# Trial Notebook: An Antibody Fv Against a Caudoviricetes Phage Protein

The target was a phage protein from an unclassified member of the Caudoviricetes.

Target sequence: MSIKSELREYAQEQYDPVKEKIIDSIRDSIRGGESNTKVYWASWGYDEVVPSFSLIDKVMNEIDLPYEHDFGNESIGVSIDISELYERGE

Starting antibody Fv, each chain numbered sequentially from its first residue: VH: QVQLQESGPGLVKPSETLSLTCTVSGGSMSSQTKSWVRQPPGKGLEWIGYILNPRSPYYNPSLKSRLTISVDMSKSQFSLTLSSATAADTAVYYCARSDYERGIPDFAYWGQGTLVTVSS VL: DIVMTQSPLSLPVTPGEPASISCRSSQSLLDEFGDSKLAWYLQKPGQSPQLLIYLVSNRFSGVPDRFSGSGSGTDFTLKISRVEAEDVGVYYCMQKRFGSATFGQGTRLEIK

Computed backbone of the complex, before any changes:
Amino acid sequence: MSIKSELREYAQEQYDPVKEKIIDSIRDSIRGGESNTKVYWASWGYDEVVPSFSLIDKVMNEIDLPYEHDFGNESIGVSIDISELYERGE
Amino acid sequence: QVQLQESGPGLVKPSETLSLTCTVSGGSMSSQTKSWVRQPPGKGLEWIGYILNPRSPYYNPSLKSRLTISVDMSKSQFSLTLSSATAADTAVYYCARSDYERGIPDFAYWGQGTLVTVSS
Amino acid sequence: DIVMTQSPLSLPVTPGEPASISCRSSQSLLDEFGDSKLAWYLQKPGQSPQLLIYLVSNRFSGVPDRFSGSGSGTDFTLKISRVEAEDVGVYYCMQKRFGSATFGQGTRLEIK
Repeated sequence: MSIKSELREYAQEQYDPVKEKIIDSIRDSIRGGESNTKVYWASWGYDEVVPSFSLIDKVMNEIDLPYEHDFGNESIGVSIDISELYERGE
Repeated sequence: QVQLQESGPGLVKPSETLSLTCTVSGGSMSSQTKSWVRQPPGKGLEWIGYILNPRSPYYNPSLKSRLTISVDMSKSQFSLTLSSATAADTAVYYCARSDYERGIPDFAYWGQGTLVTVSS
Repeated sequence: DIVMTQSPLSLPVTPGEPASISCRSSQSLLDEFGDSKLAWYLQKPGQSPQLLIYLVSNRFSGVPDRFSGSGSGTDFTLKISRVEAEDVGVYYCMQKRFGSATFGQGTRLEIK
């Protein structure tokens, strides 16, 4: 495996957990009939790796939903508008 | 150092569209909230709207029906249009940007402001 | 939607004396982690607004430590321990919660 391929795999290892957490949270919100999903990572998190805002942006670009960054003194996160998922496709 | 500069016509006729552009230098617009604020002469600050990316604009409800904010990442610019201008839209217009690296959700850096007068 | 109410609206102060500005929101600004989305800005005469305090109590870079912020939820205070002539201007509180931003009406600080 080339150094470039190893680095691509490492990038995917950072990306996939962020995507999974966001998608799982959206699924939970859909089951609850909600119009908004909020996902947070604590900056001091136990085994949780806190993602960068740019990594969150890459994941959100793939998901293609409106969102905004949210954060406090010890947390970062994203607030996602999922209302269009209930609209009928035309 | 991050710097923001507003540009656009200082005079707009009633019923026409008010258009402004903010140019960002000395820093990236990626992963940052880009915002517009206005201040009518002698009055307080009024938030107009902000945008993270083209899918994610947020507008003041009182202006939403006339308002568009857009981003051009290749030019390091973001823009404001406000249709059907009236004298009530006369104000100094400021652009601003967040600083997410410092944990500042918005309005960390401000442009110098530009006066737009809506008059015949 | 969220109304931010400042008091007083006009604040004459003798140099060297303390000053205090109150800001109240019509809704709680607390997030899920107990942080409040409240900031303070100063607009000096003829200038653009500048950030003083973010997330209630964090001083922005270059802001003197005579400025401090406190509060939680709906009630917030900006304090200046000893007012200096350069502190003259209009002070605004601002909330950024629920996908919006709202400024208070402003407090004009003047030297007596």

The structures and binding outcomes in this document were all computed, not measured.

## Trial 1: heavy 53 and 58, light 99

Three mutations were made together: tyrosine in place of heavy Asn53, glutamine in place of heavy Tyr58 and tyrosine in place of light Gly99. Asn53 hydrogen-bonded to the target's Tyr67. Tyr58 lay against the target's Tyr67 and Glu68, and its side chain hydrogen-bonded to the backbone of Tyr67. Gly99 used its own backbone to hydrogen-bond to the target's Glu68.

The trio was far inferior to the starting design by the score, so the start remained the parent. The model found no reliable placement for the new side chains, so no contacts can be compared. Tyrosine is far bulkier than glycine and may have crowded position 99, but the trial cannot separate the three.

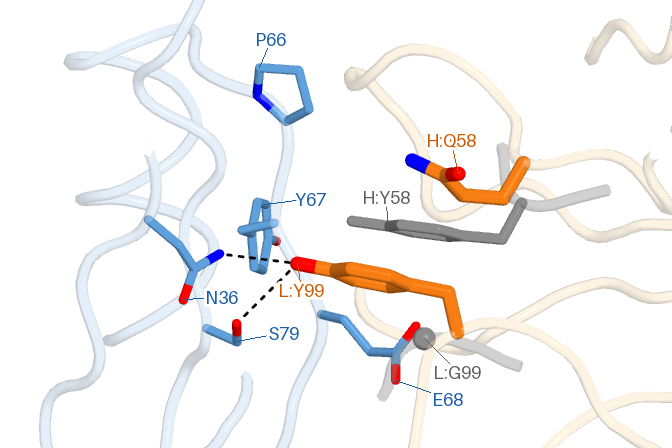
Tyrosine in place of light Gly99 and glutamine in place of heavy Tyr58, with old side chains in gray, new ones in orange and target residues, including Tyr67 and Glu68, in blue. These views use one predicted model apiece and draw its polar contacts as dashes; some don't hold up in repeat predictions, and the text doesn't count them.

## Trial 2: heavy 52, light 33 and 55

The mutations were glycine in place of heavy Leu52, tyrosine in place of light Phe33 and valine in place of light Leu55. Leu52 rested on the target's Tyr67 and His69, Phe33 on its Tyr40 and Ser75, and Leu55 on its Gly72.

By the model, this version was much less likely to bind, and the parent stood. Again there was no dependable pose to read contacts from. Glycine has no side chain with which to replace leucine's hydrophobic contact, which may have contributed; the shares of the three mutations are unknown.

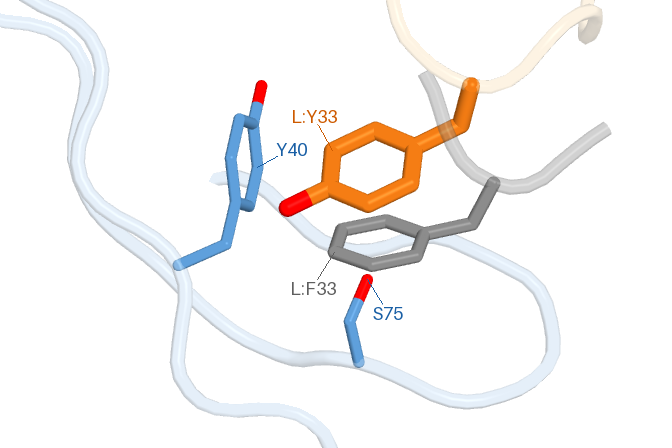
Tyrosine in place of light Phe33, near the target's Tyr40 and Ser75.

## Trial 3: heavy 56

A single mutation put glycine in place of heavy Ser56, whose side chain hydrogen-bonded to the backbone of the target's Tyr67.

Small as the change was, the result was far inferior by the score, and the parent was kept. The interface was not confidently modelled. Glycine cannot make a side-chain hydrogen bond, so losing that link is the likely reason, although one lost bond may not account for so large a drop.

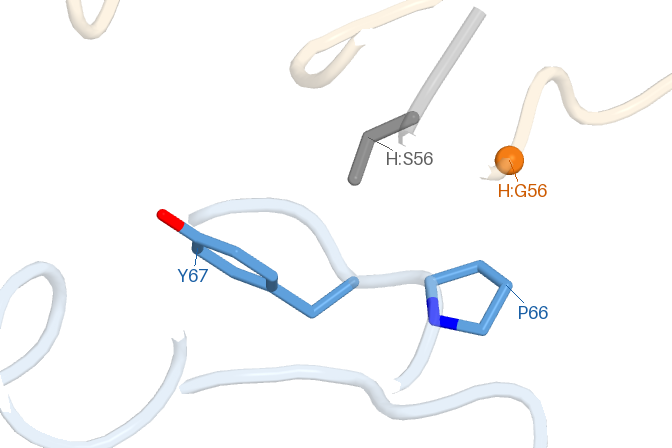
Glycine in place of heavy Ser56, near the target's Pro66 and Tyr67.

## Trial 4: heavy 103, light 37 and 96

Here serine took the place of heavy Gly103, alanine of light Lys37 and aspartate of light Lys96. Gly103 had only marginal contact with the target's Phe71. Lys37 formed a salt bridge with the target's Asp70 and hydrogen-bonded to the backbone of Phe71, while Lys96 formed a salt bridge with Glu68.

The combination was less likely to bind, by the model, and was not carried forward. Ser103 touched Phe71 as lightly as glycine had, and neither Ala37 nor Asp96 held a steady contact. Heavy Tyr58 also lost its hydrogen bond to the backbone of Tyr67. The probable cause is the loss of two positive charges facing target acids, though the trial does not show which lysine mattered more.

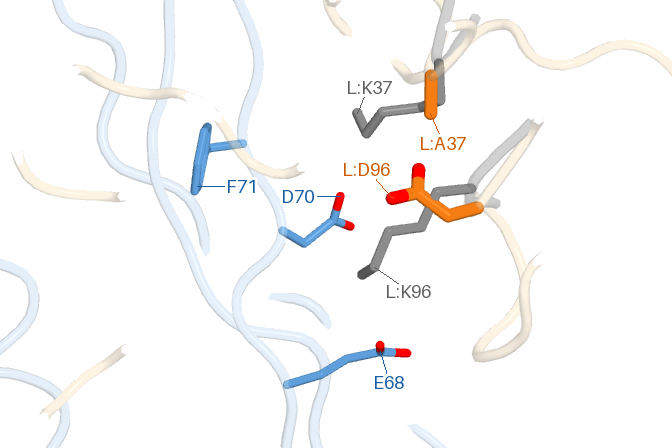
Alanine in place of light Lys37 and aspartate in place of light Lys96, near the target's Glu68, Asp70 and Phe71.

## Trial 5: heavy 56 and 58, light 35

Lysine replaced both heavy Ser56 and heavy Tyr58, and glutamate replaced light Asp35. Ser56 and Tyr58 each hydrogen-bonded to the backbone of the target's Tyr67, and Tyr58 also lay against Tyr67 and Glu68. Asp35 touched the target's Gly72 and Asn73 and hydrogen-bonded to Asn73, including its backbone.

The score placed this design far below the parent, which did not change. No trustworthy pose emerged. Lysine is longer than serine and lacks tyrosine's aromatic ring, so either heavy-chain mutation could have disturbed the fit; the effect of glutamate at 35 remains unresolved.

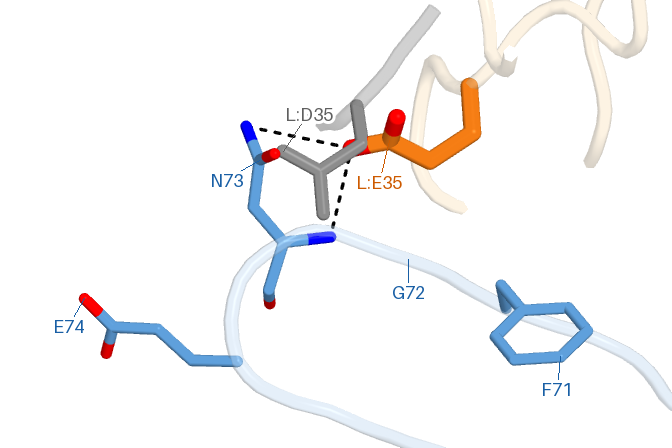
Glutamate in place of light Asp35, near the target's Gly72 and Asn73.

## Trial 6: heavy 103, light 33 and 97

Glutamine was placed at heavy Gly103, tyrosine at light Phe33 and glutamate at light Arg97. Gly103 only grazed the target's Phe71, Phe33 rested on Tyr40 and Ser75, and Arg97 sat close to the target's Lys38, a like charge.

This design was superior by the score and became the new parent, carrying all three mutations. Gln103 now lay against Phe71, Tyr33 kept its contact with Tyr40, and Glu97 came only loosely near Glu68. Elsewhere, light Phe98 gained contact with Asn36 and Ile80. Removing the repulsion between Arg97 and Lys38 is a plausible contributor, but the gain belongs to the set.

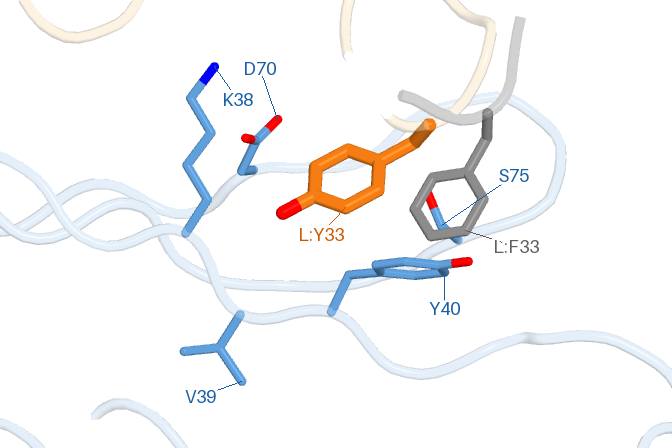
Tyrosine in place of light Phe33, near the target's Tyr40 and Ser75.

## Trial 7: heavy 56, 58 and 100

From the new parent, arginine replaced heavy Ser56, and glutamine replaced both heavy Tyr58 and heavy Tyr100. Ser56 and Tyr58 still hydrogen-bonded to the backbone of the target's Tyr67. Tyr100 covered the target's Phe53, His69 and Phe71.

Despite new contacts, the design was much less likely to bind, by the model, and the parent stayed. Arg56 formed salt bridges with the target's Asp64 and Glu84, Gln58 hardly met Pro66, and Gln100 kept only Phe53. Heavy Arg55, already paired with those same two acids, lost some of its contact with Asp64. The new arginine may therefore have competed for charge that was already satisfied.

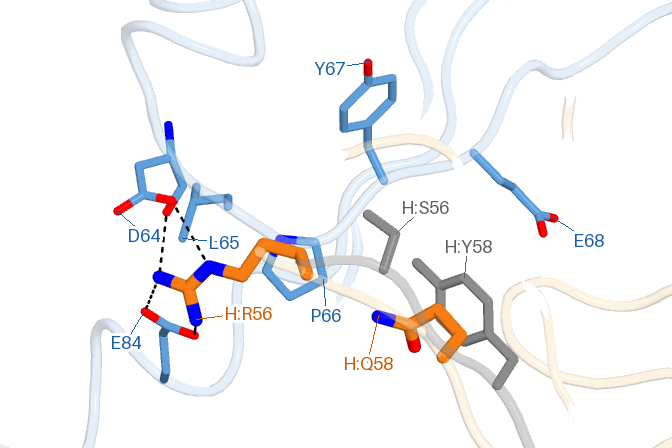
Arginine in place of heavy Ser56 and glutamine in place of heavy Tyr58, near the target's Asp64, Pro66, Tyr67 and Glu84.

## Trial 8: heavy 56

Arginine in place of heavy Ser56 was then tried alone. The serine still made its hydrogen bond to the backbone of the target's Tyr67.

On its own, the mutation was far inferior by the score, and the parent held. Arg56 reached a salt bridge with Glu84 and touched Pro66, but the hydrogen bonds from heavy Asn53 and Tyr58 to Tyr67 disappeared. The larger, charged side chain probably disturbed its neighbors by more than its salt bridge repaid.

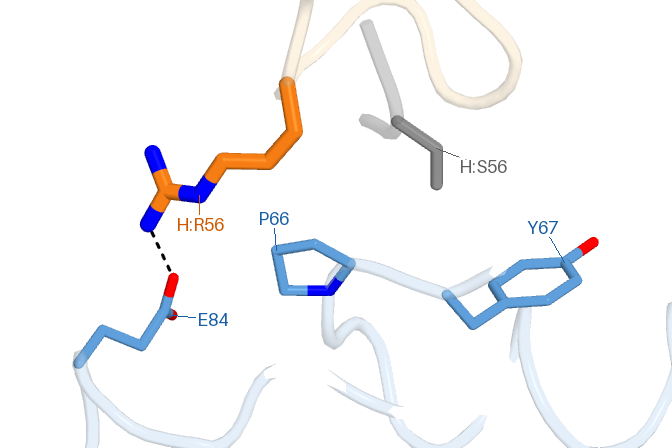
Arginine in place of heavy Ser56, near the target's Pro66, Tyr67 and Glu84.

## Trial 9: light 98

Arginine was put in place of light Phe98, which spread over the target's Asn36, Tyr67, Glu68, Ser79, Ile80 and Asp81.

The mutant was less likely to bind, by the model, and was set aside. Arg98 kept none of those contacts and sat near Lys38, a like charge. Losing a broad aromatic contact while gaining repulsion fits the result.

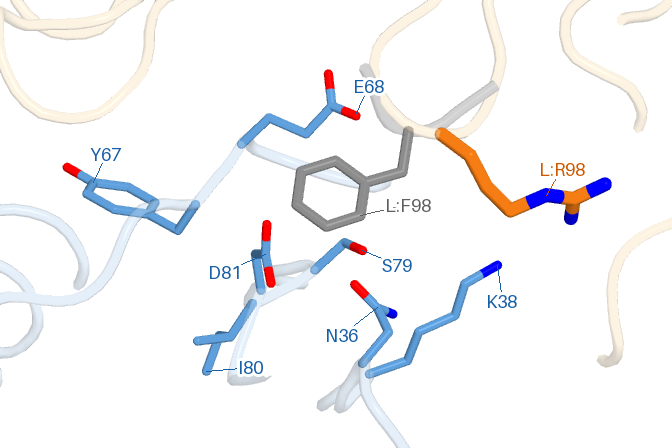
Arginine in place of light Phe98, near the target's Asn36, Lys38, Tyr67 and Ile80.

## Trial 10: light 97

Aspartate replaced light Glu97, which had only slight contact with the target's Glu68.

The score was about level with the parent's, and the parent was retained. Asp97 formed a salt bridge with Lys38, while light Lys37 lost its hydrogen bond to the backbone of Phe71. These changes may have offset each other.

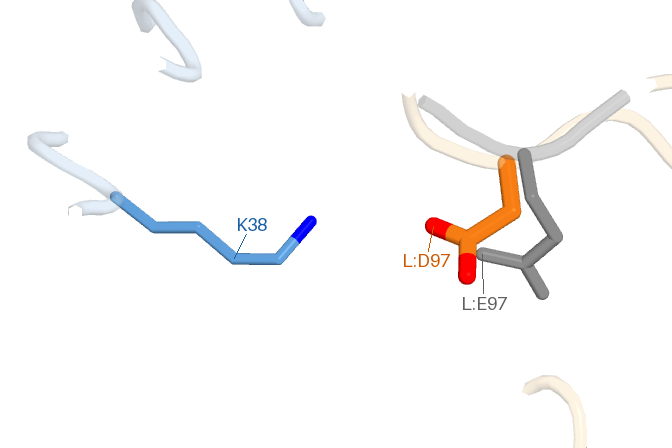
Aspartate in place of light Glu97, near the target's Lys38.

## Trial 11: heavy 100, light 58 and 99

Phenylalanine replaced heavy Tyr100, glycine replaced light Asn58 and alanine replaced light Gly99. Tyr100 covered the target's Phe53, His69 and Phe71, Asn58 hydrogen-bonded to Asn73, and Gly99 hydrogen-bonded through its backbone to Glu68.

Together they were far inferior by the score, leaving the parent in place. Phe100 kept all three of its neighbors and Ala99 kept its backbone hydrogen bond, but Gly58 lost contact. That single loss hardly explains so large a drop, and the cause remains open.

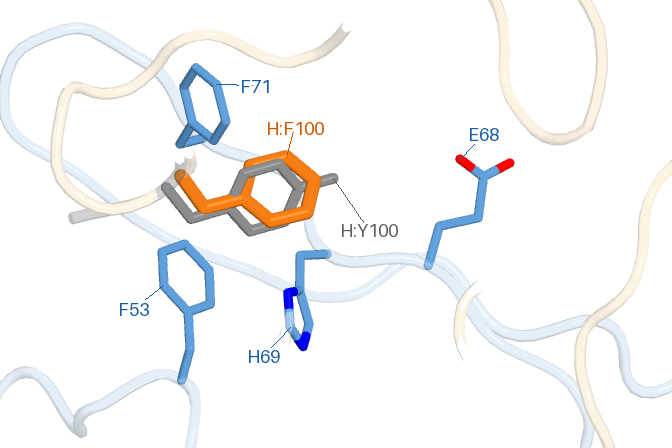
Phenylalanine in place of heavy Tyr100, near the target's Phe53, His69 and Phe71.

## Trial 12: heavy 58

Phenylalanine replaced heavy Tyr58, whose side chain hydrogen-bonded to the backbone of the target's Tyr67.

The model judged the two equally likely to bind, and the parent was kept. Phe58 gave up the hydrogen bond but rested against Tyr67. An aromatic ring here seems able to make up for the missing hydroxyl.

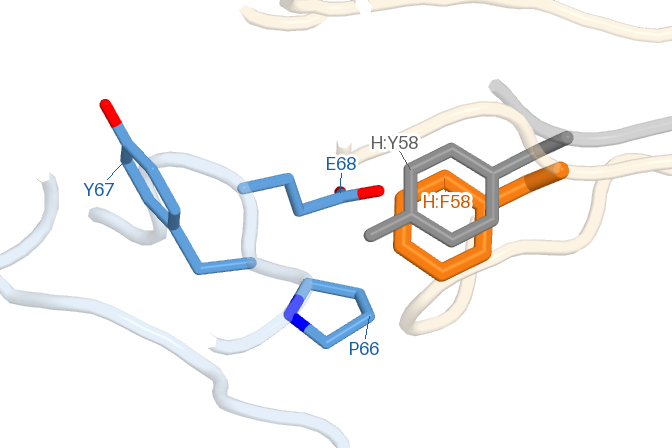
Phenylalanine in place of heavy Tyr58, near the target's Pro66, Tyr67 and Glu68.

## Trial 13: heavy 58

At the same position, asparagine was put in place of Tyr58, with the same hydrogen bond to Tyr67 at stake.

This version was inferior by the score and was not adopted. Asn58 hydrogen-bonded to the target's Glu68 instead, while light Lys96 lost its salt bridge with Glu68 and light Phe98 lost contact with Asn36 and Ile80. Asparagine is smaller and has no ring, which probably made it a poor substitute.

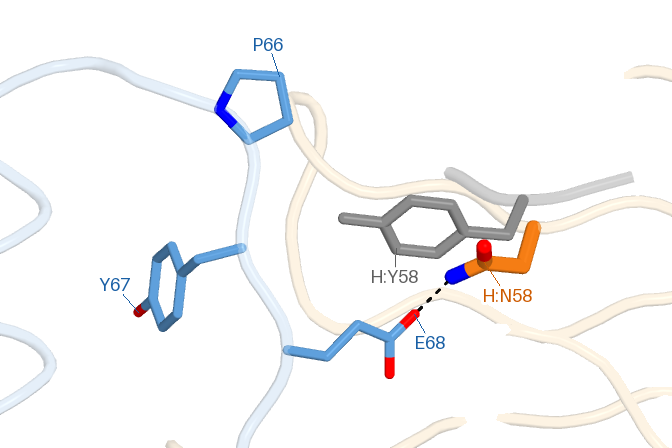
Asparagine in place of heavy Tyr58, near the target's Tyr67 and Glu68.

## Trial 14: heavy 105

Isoleucine was put in place of heavy Pro105, which rested on the target's Phe71.

The mutant was more likely to bind, by the model, and became the parent. Ile105 kept the contact with Phe71, while heavy Gln103 newly touched Ile76 and heavy Ser31 touched Phe53. Two hydrogen bonds, from heavy Asn53 and light Lys37, were lost. Isoleucine's greater hydrophobic bulk probably suits Phe71 better.

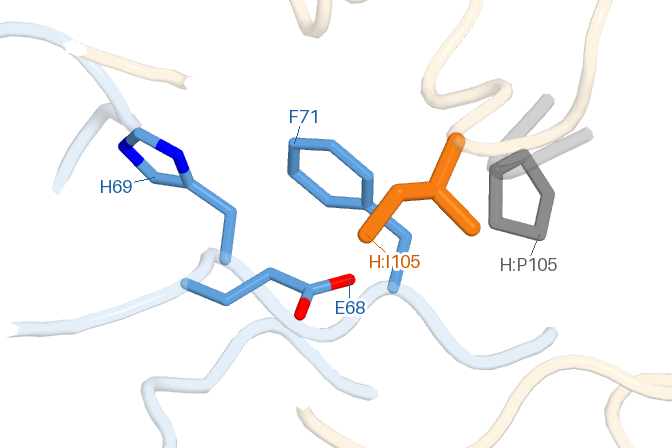
Isoleucine in place of heavy Pro105, near the target's His69 and Phe71.

## Trial 15: light 33

Serine replaced light Tyr33, which lay against the target's Tyr40, Ala42 and Ser75.

By the score there was no real difference, and the parent stood. Ser33 still touched Tyr40 but not the other two. The lost contact apparently counted for little in the prediction.

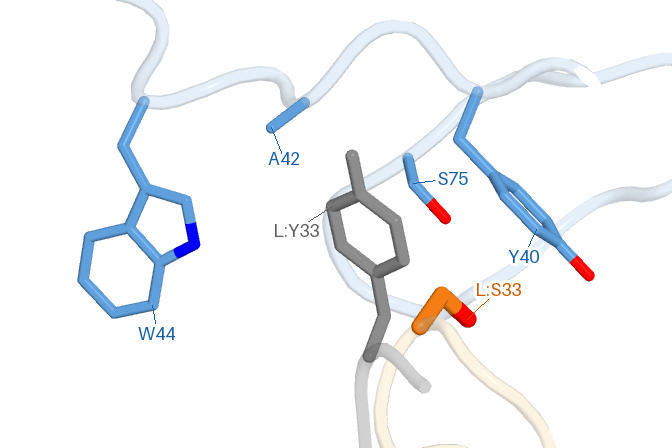
Serine in place of light Tyr33, near the target's Tyr40, Ala42 and Ser75.

## The final design

The best design was the parent set in trial 14, with Gln103 and Ile105 in the heavy chain and Tyr33 and Glu97 in the light chain. It was far superior to the start by the score.

Final sequence: VH: QVQLQESGPGLVKPSETLSLTCTVSGGSMSSQTKSWVRQPPGKGLEWIGYILNPRSPYYNPSLKSRLTISVDMSKSQFSLTLSSATAADTAVYYCARSDYERQIIDFAYWGQGTLVTVSS VL: DIVMTQSPLSLPVTPGEPASISCRSSQSLLDEYGDSKLAWYLQKPGQSPQLLIYLVSNRFSGVPDRFSGSGSGTDFTLKISRVEAEDVGVYYCMQKEFGSATFGQGTRLEIK

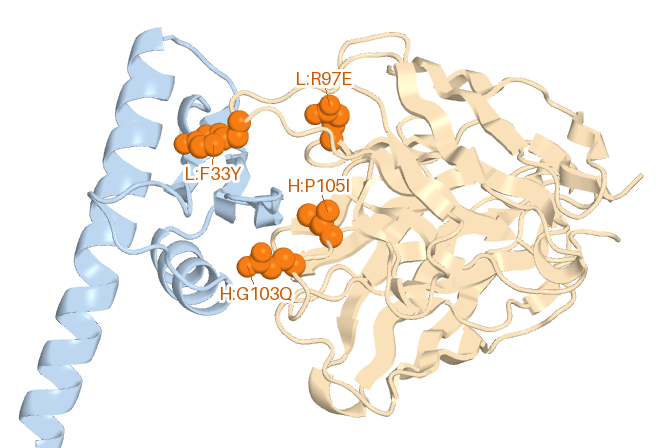
The whole final complex, with the target in pale blue, the binder in pale orange and the side chains that differ from the start as orange spheres.

## What this target wants from a binder

The predictions favor a small serine at heavy 56, hydrogen-bonded to the backbone of the target's Tyr67. Glycine and arginine each failed there alone, and lysine failed in company. At heavy 58 they favor an aromatic ring: tyrosine and phenylalanine were level, and asparagine was worse.

Around the target's Phe71, they favor isoleucine at heavy 105, with glutamine at 103 supported only as part of a set. Tyr100 covers the same region, but its replacements were never tested alone. Light Phe98 should stay aromatic rather than become arginine.

Charge should complement the target. Light Lys37 and Lys96 face Asp70 and Glu68, and losing both together was unfavorable. Heavy Arg55 pairs with Asp64 and Glu84; it was never mutated, so its value is inferred from contacts alone. Near the target's Lys38, an acid at light 97 looks preferable to arginine, with glutamate and aspartate about equal. Light 33 appears tolerant.

What to avoid, on these predictions, is a long charged side chain at heavy 56, even one that gains a salt bridge, and positive charge beside Lys38.